Biochemist: The target is an HPr domain-containing protein from an unclassified Geomicrobium, possibly just one domain of it: MREAQIITIQLDENQTIFELSHCLSRYKSEVFVKKRVGGALYDVNLKSVLGLINLQLKNDDVVTVYAVGHDSREAVEAAVDFLS

The starting antibody Fv, numbered sequentially along each chain, is: VH: EVQLQESGPSLVKPSQTLSLTCSVTGDYSFILKKSWIRKFPGNKLEYMGYIKYTGYTYYHPSLKSRISITRDTSKNQYYLQLNSVTTEDTATYYCASNQTTVWGAGTTVTVSS VL: DIVLTQSPATLSVTPGDSVSLSCRASQSIDEVLHWYQQKSHESPRLLIKYASQLQSGIPSRFSGSGSGTDFTLSINSVETEDFGMYFCQQSFRRPYTFGGGTKLEIK

This is the structural model for those sequences.
């Protein structure tokens, strides 16, 4: 199963990318974010702390969040809730 | 399927505090942001703010000094408190979940002497 | 604040007509524009997310388009159950804002 949503990033100052990775560990689906930076397309696993650091998500970025797996709907909903 | 129902007083006097409850039922997969939106007479909608599953809150700047959004996760209830109300706070109040995909039925609150 | 201006304020049509409702943003909001329907005595219902993503359970006669500042909700062959209020809403930047609405009414 694959689910995807396009969102605008709205992180509060007390949220961290480590919290996101930890929150998503409860889902079996792989969860990703796609973002274009300067012409480069980044497609990063949200459960990967290193990938998240390299992506440098900023508020007001427009990204696609998607997941692949049997709990993909729940996983996307959780990621979107965190990121927007 | 998630369902939301607002409750609280239908009449509040000026300068008092408006307190509303959003009761949420449905499957666990609905633990998402809960938002409060109001619709004024004349069909103007205002997004008042939200509370995230993690407990973080956001408030509309014009309301920030007098709004509070809180929750009791054990009861699956979400609360709106609006202090120092005036007649301009007369509106239908809605709670919503899943990025305003699902809305409660709404509760109409009149602020009048 | 990002202002959303909806036009026309009222649109009177006969069932079977095809219609377009406009929402214009005061600054670019990319595709982060959502459309809601509100019928008399009901709560709002989400029709379209992100300018063009039709929601589950919404009839295919509804469609959305646009990017940047100009957005359109289209209803192909209006049915009697479609009459009511339509609102656009942006979630590109906080505070999130709604348009003033378009009333779709029977001619």
């Amino acid at each position: 199963m694959r689910e995807a949503q396009i969102i605008t990033i709205q992180l509060d100052e007390n949220q961290t990318i480590f919290e996101l990775s930890h929150c998503l560990s409860r889902y079996k689906s792989e969860v990703f974010v796609k973002k274009r930076v300067g012409g480069a397309l980044y497609d990063v696993n949200l459960k990967s702390v290193l990938g998240l650091i390299n992506l440098q998500l900023k508020n007001d970025d427009v990204v696609t969040v998607y997941a692949v797996g049997h709990d993909s709907r729940e996983a996307v909903e959780a990621a979107v809730d965190f990121l927007s | 399927e998630v369902q939301l129902q607002e409750s609280g007083p239908s009449l509040v006097k000026p300068s008092q505090t408006l307190s509303l409850t959003c009761s949420v039922t449905g499957d666990y997969s609905f633990i998402l942001k809960k938002s409060w939106i109001r619709k004024f007479p004349g069909n103007k909608l205002e997004y008042m703010g939200y509370i995230k599953y993690t407990g973080y809150t956001y408030y509309h700047p014009s309301l920030k000094s007098r709004i509070s959004i809180t929750r009791d996760t054990s009861k699956n209830q979400y609360y709106l408190q609006l202090n120092s109300v005036t007649t301009e706070d007369t509106a239908t109040y809605y709670c919503a979940s899943n990025q305003t995909t699902v809305w409660g039925a709404g509760t109409t609150v009149t602020v009048s002497s | 604040d990002i202002v959303l201006t909806q036009s026309p304020a009222t649109l009177s049509v006969t069932p079977g007509d095809s219609v377009s409702l406009s929402c214009r943003a005061s600054q670019s909001i990319d595709e982060v524009l959502h459309w809601y329907q509100q019928k008399s005595h009901e709560s709002p219902r989400l029709l379209i997310k992100y300018a063009s993503q039709l929601q589950s359970g919404i009839p295919s006669r509804f469609s959305g388009s646009g990017s940047g500042t100009d957005f359109t909700l289209s209803i192909n062959s209006v049915e009697t159950e479609d009459f009511g209020m339509y609102f656009c809403q942006q979630s590109f930047r906080r505070p999130y804002t709604f348009g003033g609405g378009t009333k779709l009414e029977i001619k």

Structural biologist: All the structures and binding outcomes here are computer predictions, not measurements.

Biochemist: The first step is VH K52Y. What does it do?

Structural biologist: The starting design has no reliable placement on the target, so I cannot say what the lysine touches. With tyrosine, the modelled interface deteriorates. The placement stays uncertain, leaving no contacts to explain the result, and the starting design remains our reference, the best design so far.

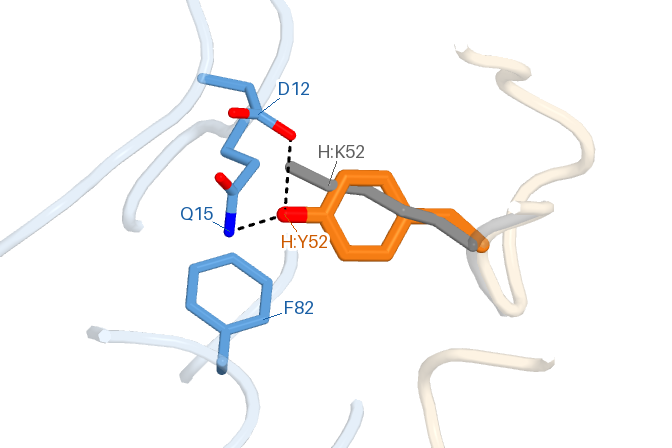
VH K52Y is shown near target D12, Q15 and F82, with the old binder laid onto the new pose, the old side chain gray, the new one orange and target residues blue. Here and below, any dashes link polar atoms that lie close in one sampled model; the text goes by what most predictions agree on, which may be fewer bonds.

Biochemist: What about VH S29A, in CDR-H1?

Structural biologist: The serine has no identifiable partner, and removing its hydroxyl leaves the modelled interface essentially unchanged. The antibody still has no settled position, and the edit is not kept.

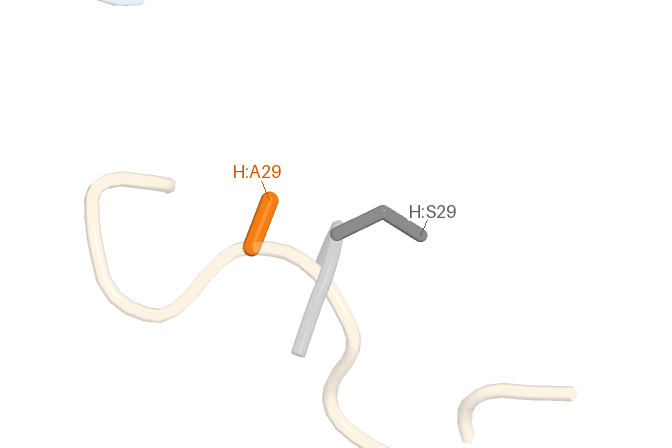
VH S29A is shown with the old binder laid onto the new pose and no target residue near enough to draw.

Biochemist: And VH L32D, K52H and Y53F together?

Structural biologist: None of the original residues has a contact I can trust. The modelled interface deteriorates, again without a dependable pose. I cannot separate the added acid in CDR-H1 from the changes in CDR-H2, and all three are dropped.

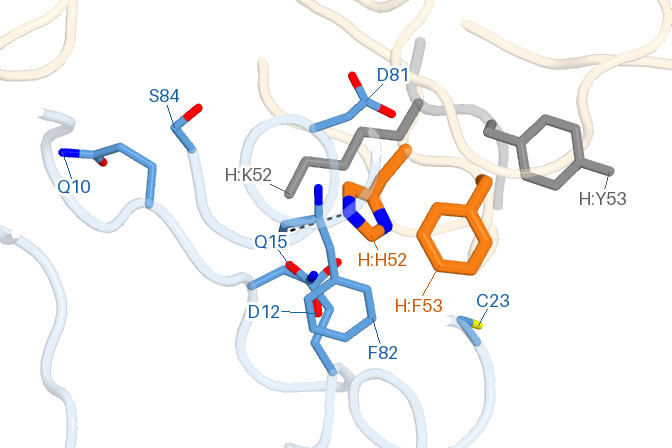
VH K52H and Y53F appear with target Q10, D12, Q15, C23, D81, F82 and S84.

Biochemist: How does CDR-H1 respond to VH Y28F, S29P and K33Y?

Structural biologist: Their partners in the reference are likewise unknown. This step makes the modelled interface deteriorate. It removes hydroxyls, constrains the backbone and trades a charge for a ring, but with the docking unresolved, no one change can be blamed.

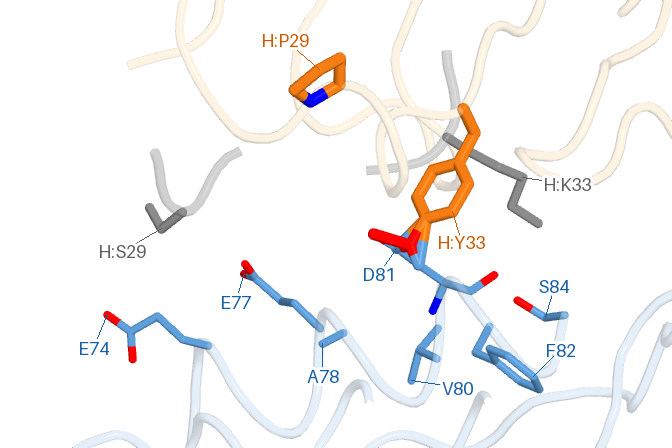
VH K33Y and S29P are drawn with target residues including E77, V80, D81 and F82.

Biochemist: What happens with VH K52L?

Structural biologist: The lysine still has no assignable contact, and the modelled interface deteriorates when leucine replaces it. No credible pose emerges. Since tyrosine also does worse, the charged, flexible side chain may matter, though no contact shows why at this point.

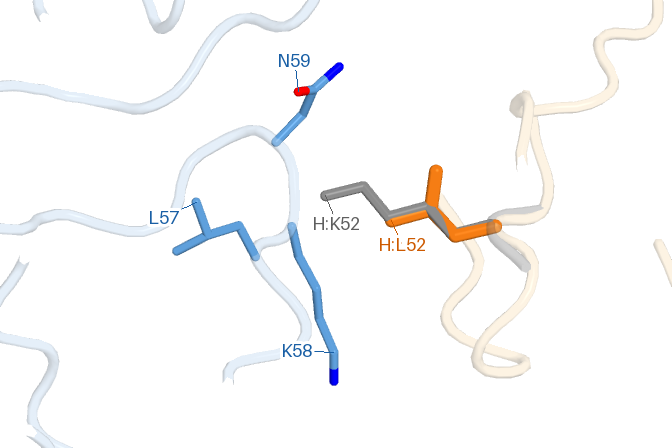
VH K52L is shown near target L57, K58 and N59, with the old binder laid onto the new pose.

Biochemist: And next door, VH Y53P?

Structural biologist: I cannot place the tyrosine against any target residue. The modelled interface stays about the same with proline, so the reference stands. With both poses uncertain, this says little about what the position prefers.

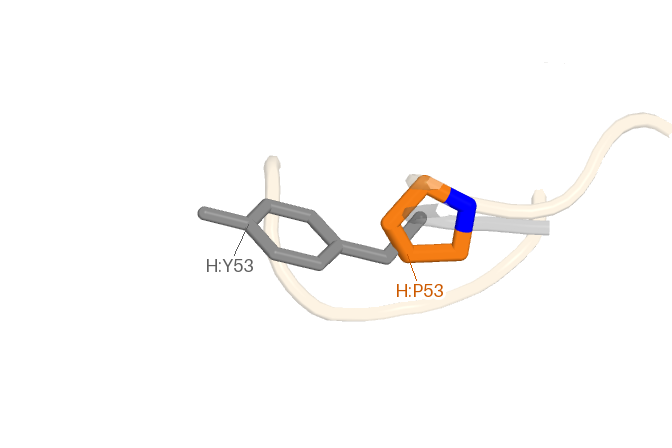
VH Y53P is shown with the old binder overlaid on the new pose and no target residue within drawing distance.

Biochemist: What does VL F92L do in CDR-L3?

Structural biologist: The phenylalanine has no established partner. With leucine the modelled interface improves, and the antibody takes up a well-defined position. The backbone of VL L92 hydrogen-bonds to target T8, while its side chain rests against target V62, both in strands. A smaller hydrophobic group plausibly fits this surface and lets the backbone approach. This design becomes the reference.

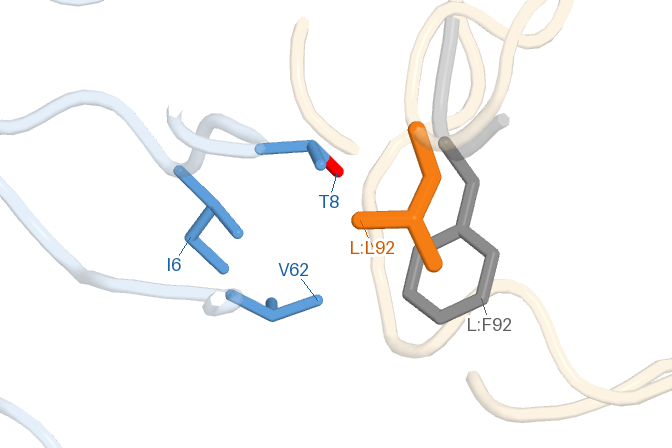
VL F92L is shown beside target I6, T8 and V62, with the old binder laid onto the new pose.

Biochemist: In the same loop, what about VL R94K?

Structural biologist: The arginine lies against target Q10 and hydrogen-bonds to it. The modelled interface deteriorates with lysine, which only grazes target Q10 and S84. Elsewhere, VH K33 gains a hydrogen bond to the backbone of target D81 and VH Y56 bonds to target Q10, but VL Y50 loses its bond to the backbone of target I6. Charge alone seems insufficient; arginine's reach and flat guanidinium group probably suit the glutamine better. Arginine stays.

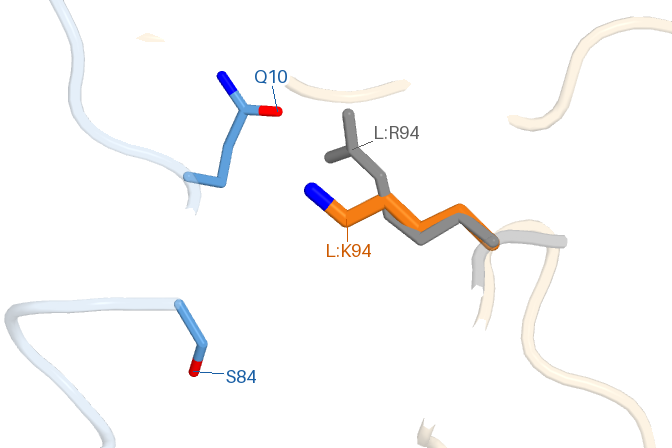
VL R94K appears with target Q10 and S84.

Biochemist: Suppose VH L32H, VH Y53F and VL D30N come together?

Structural biologist: Beforehand, VH L32 touches target D81, VH Y53 sits against target F82, and VL D30 just brushes target V62. The combination improves the modelled interface, and all three edits enter the reference.

VH H32 now lies against target E77 and D81 and hydrogen-bonds to the latter. VH F53 contacts target C23 as well as F82, while VL N30 only skims target I6 and V62. New hydrogen bonds join VH Y50 and K52 to the backbones of target S84 and F82, respectively, and VH N98 to target E77. In exchange, VH K52 loses its salt bridge with target D12, and VL Y50 lets go of target I6. Histidine plausibly suits the acidic helix and phenylalanine the nonpolar patch, but no edit can be credited alone.

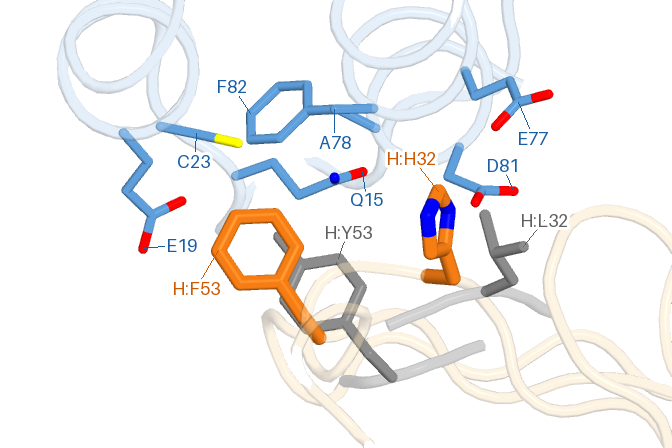
VH Y53F and L32H are drawn with target residues including C23, E77, D81 and F82.

Biochemist: What comes of VH F53Y, VH N98E and VL R94Y?

Structural biologist: VH F53 covers target C23 and F82, VH N98 bonds to target E77, and VL R94 bonds to target Q10. Here the modelled interface deteriorates sharply. VH Y53 contacts target Q15, E19 and F82 and gains a hydrogen bond to E19, but VH E98 brings a negative charge close to target E77. VL Y94 touches target Q10 without bonding, and the link from VH Y50 to target S84 is among the other losses. Charge repulsion is a likely contributor, though it is not isolated. The reference holds.

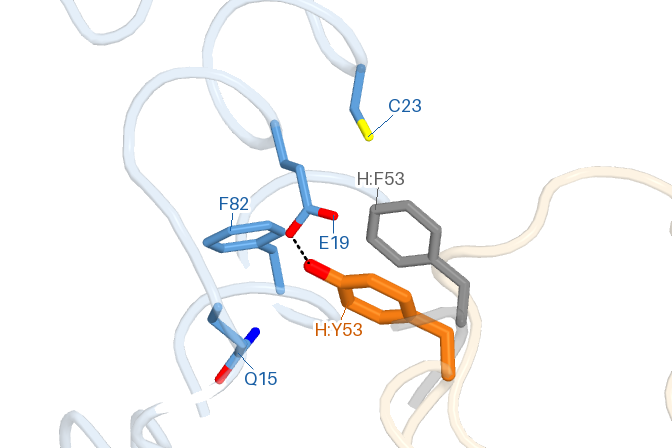
VH F53Y is shown among target Q15, E19, C23 and F82.

Biochemist: How about VH Q99I with VL L92Q and R94H?

Structural biologist: VH Q99 rests on target V80, VL L92 engages target T8 and V62, and VL R94 holds target Q10. The modelled interface deteriorates severely, and the antibody can no longer be placed reliably. Making the leucine polar while shortening the arginine may undermine CDR-L3, but the VH edit could contribute too. None is retained.

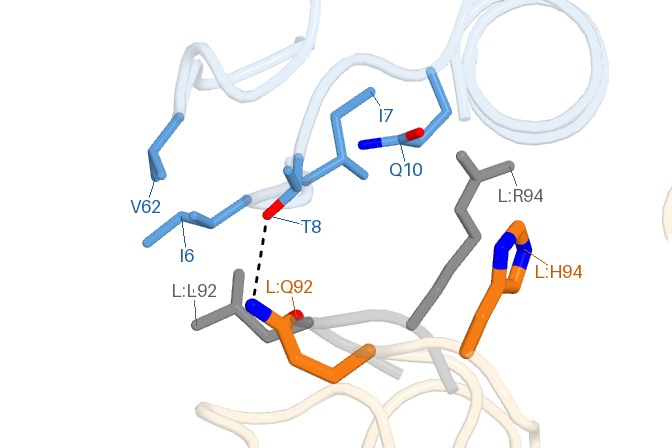
VL L92Q and R94H appear with target I6, I7, T8, Q10 and V62.

Biochemist: What does VH Y56S do in CDR-H2?

Structural biologist: The tyrosine leans on D12, in a target loop. Serine improves the modelled interface and joins the reference. It hydrogen-bonds to target D12, suggesting that a hydroxyl on a short side chain meets this carboxylate better than a bulky ring does. VL Y50 also regains its packing and backbone hydrogen bond at target I6, although VH H32 stops packing against target D81, so a shift in the overall fit may help.

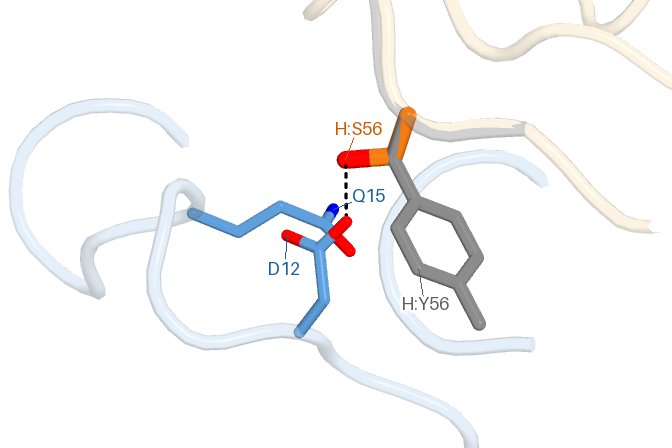
VH Y56S is shown beside target D12 and Q15.

Biochemist: And VH N98L, in CDR-H3?

Structural biologist: The asparagine lies against target E77 and hydrogen-bonds to it. With leucine, the modelled interface deteriorates. The new side chain hardly reaches that glutamate, and VH T54 loses contact with target F82. Leucine is similar in size but its side chain cannot donate a hydrogen bond, nor could the charged glutamate tried earlier. I infer that a donor matters here, and asparagine stays.

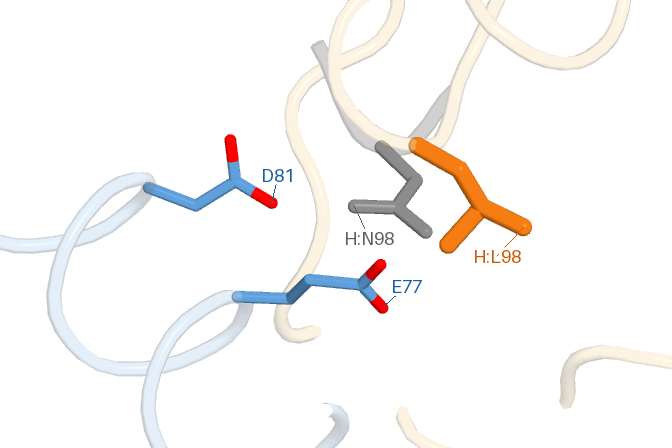
VH N98L is drawn with target E77 and D81.

Biochemist: What follows from VH S56N?

Structural biologist: The serine's partner is target D12, through a hydrogen bond. The modelled interface deteriorates on this step. Asparagine still touches that aspartate but bonds to target N14 instead. VH H32 recovers its packing against target D81, while VH T54 parts from target F82. Neither asparagine nor tyrosine makes serine's bond, so its short reach probably matters, and we keep it.

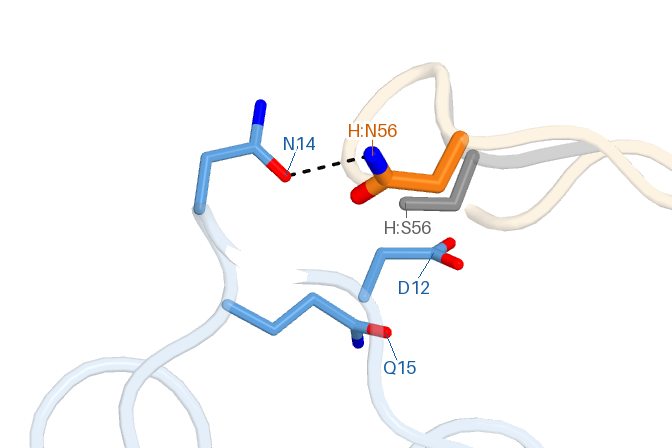
VH S56N appears beside target D12, N14 and Q15.

Biochemist: What about VH I31A?

Structural biologist: The isoleucine nestles among target C23, R26, Y27 and A78. Trimming it makes the modelled interface deteriorate. Alanine manages only a glancing contact with target D81. VH H32 and N98 also stop packing against target E77, and VL Y50 loses its bond to the backbone of target I6. The larger hydrophobic group likely fills a hollow and steadies the surrounding contacts, so isoleucine remains.

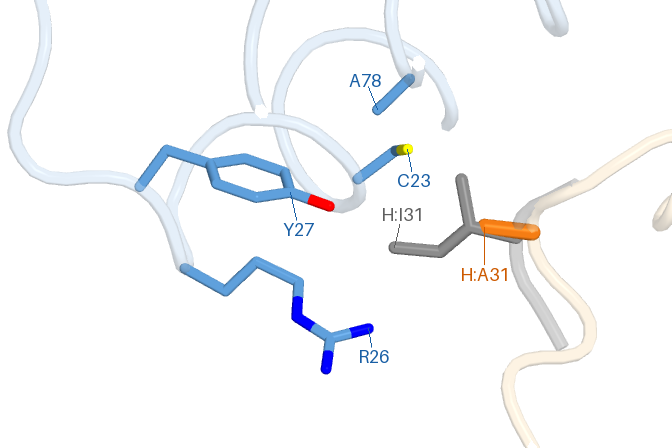
VH I31A is shown with target C23, R26, Y27 and A78.

Biochemist: And VH S56H combined with VL L92D and R94Y?

Structural biologist: In the reference, VH S56 bonds to target D12, VL L92 meets target T8 and V62, and VL R94 bonds to target Q10. The modelled interface deteriorates greatly, leaving no trustworthy pose. An acid would probably sit poorly against valine, and the rings may disrupt the polar contacts, but their effects cannot be separated. All three are discarded.

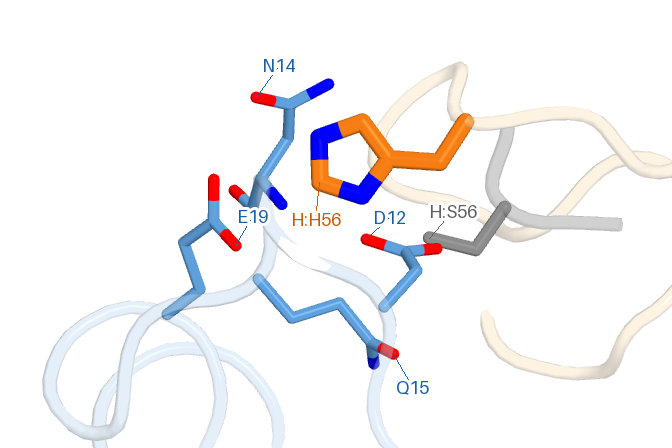
VH S56H is drawn near target D12, N14, Q15 and E19.

Biochemist: How does VH K52S fare?

Structural biologist: The lysine now hydrogen-bonds to target Q15 and to the backbones of target Q10 and F82. Without it the modelled interface deteriorates drastically, and the docking becomes uncertain. Lysine appears to tie a target loop to the end of a helix, a span serine is probably too short to cover. That agrees with the earlier tyrosine and leucine results, although those lack reliable poses. The reference keeps lysine.

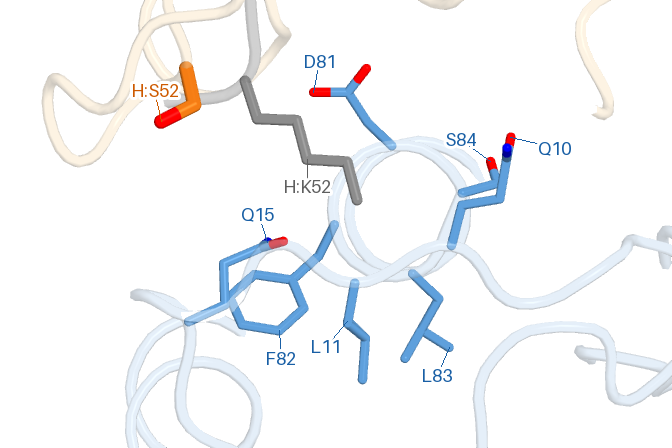
VH K52S appears with target residues including Q10, Q15, F82 and S84.

Biochemist: What does VH F30W do?

Structural biologist: The phenylalanine makes no consistent contact with the target. Tryptophan improves the modelled interface and is carried forward. It settles against H22 in a target helix, probably because the larger ring reaches a surface that phenylalanine misses. VH Y28 also gains packing against target R26, as do VH F53 and T54 against target E19.

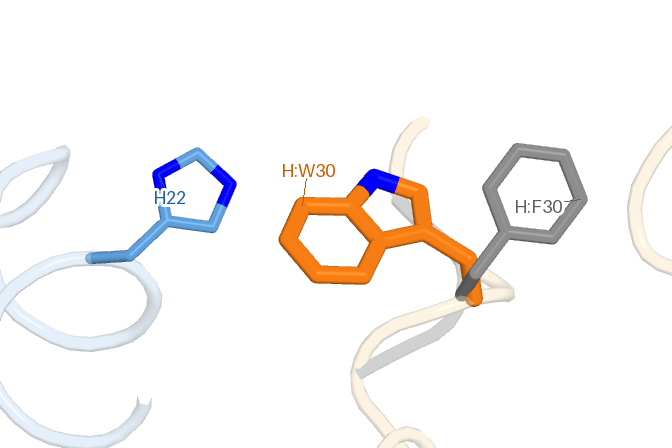
VH F30W is shown beside target H22.

Biochemist: Which design is best overall?

Structural biologist: The one carrying VH F30W, L32H, Y53F and Y56S with VL D30N and F92L. Its modelled interface improves greatly on the start and is predicted with confidence: VH: EVQLQESGPSLVKPSQTLSLTCSVTGDYSWIHKKSWIRKFPGNKLEYMGYIKFTGSTYYHPSLKSRISITRDTSKNQYYLQLNSVTTEDTATYYCASNQTTVWGAGTTVTVSS VL: DIVLTQSPATLSVTPGDSVSLSCRASQSINEVLHWYQQKSHESPRLLIKYASQLQSGIPSRFSGSGSGTDFTLSINSVETEDFGMYFCQQSLRRPYTFGGGTKLEIK

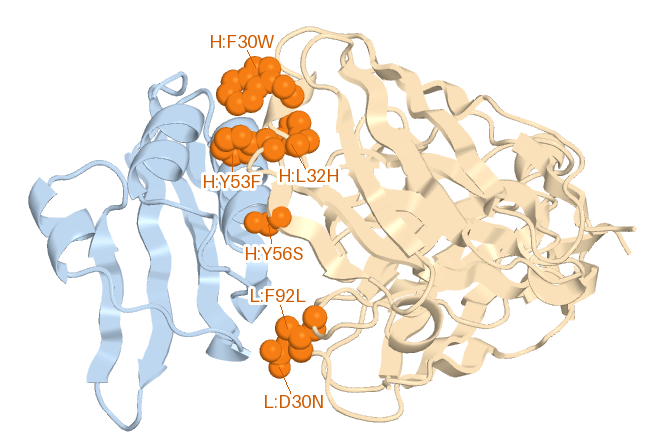
The whole final complex is shown with the target pale blue, the binder pale orange and the side chains that differ from the start as orange spheres.

Biochemist: So what does this target want from a binder?

Structural biologist: The predictions favor substantial hydrophobic side chains against its helices: tryptophan at VH 30 for target H22, and isoleucine at VH 31 for target R26 and A78. Phenylalanine at VH 53 covers target E19, C23 and F82, though its benefit is never isolated. On the strands, they prefer leucine to phenylalanine at VL 92, beside target V62, with VL E31, V32 and Y50 around target I6.

They also favor hydrogen-bond donors of suitable length: a long lysine at VH 52 for target Q15 and nearby backbone, a short serine at VH 56 for target D12, and arginine at VL 94 for target Q10. The target's acidic E77 and D81 are met by VH H32, K33, N98 and Q99, with a salt bridge from framework residue VL K49 to E77.

The predictions argue against replacing VH K52, shrinking VH I31, enlarging VH S56 or swapping VL R94 even for lysine. They disfavor leucine at VH 98 and, on the weaker evidence of combined edits, an acid there or a polar side chain at VL 92.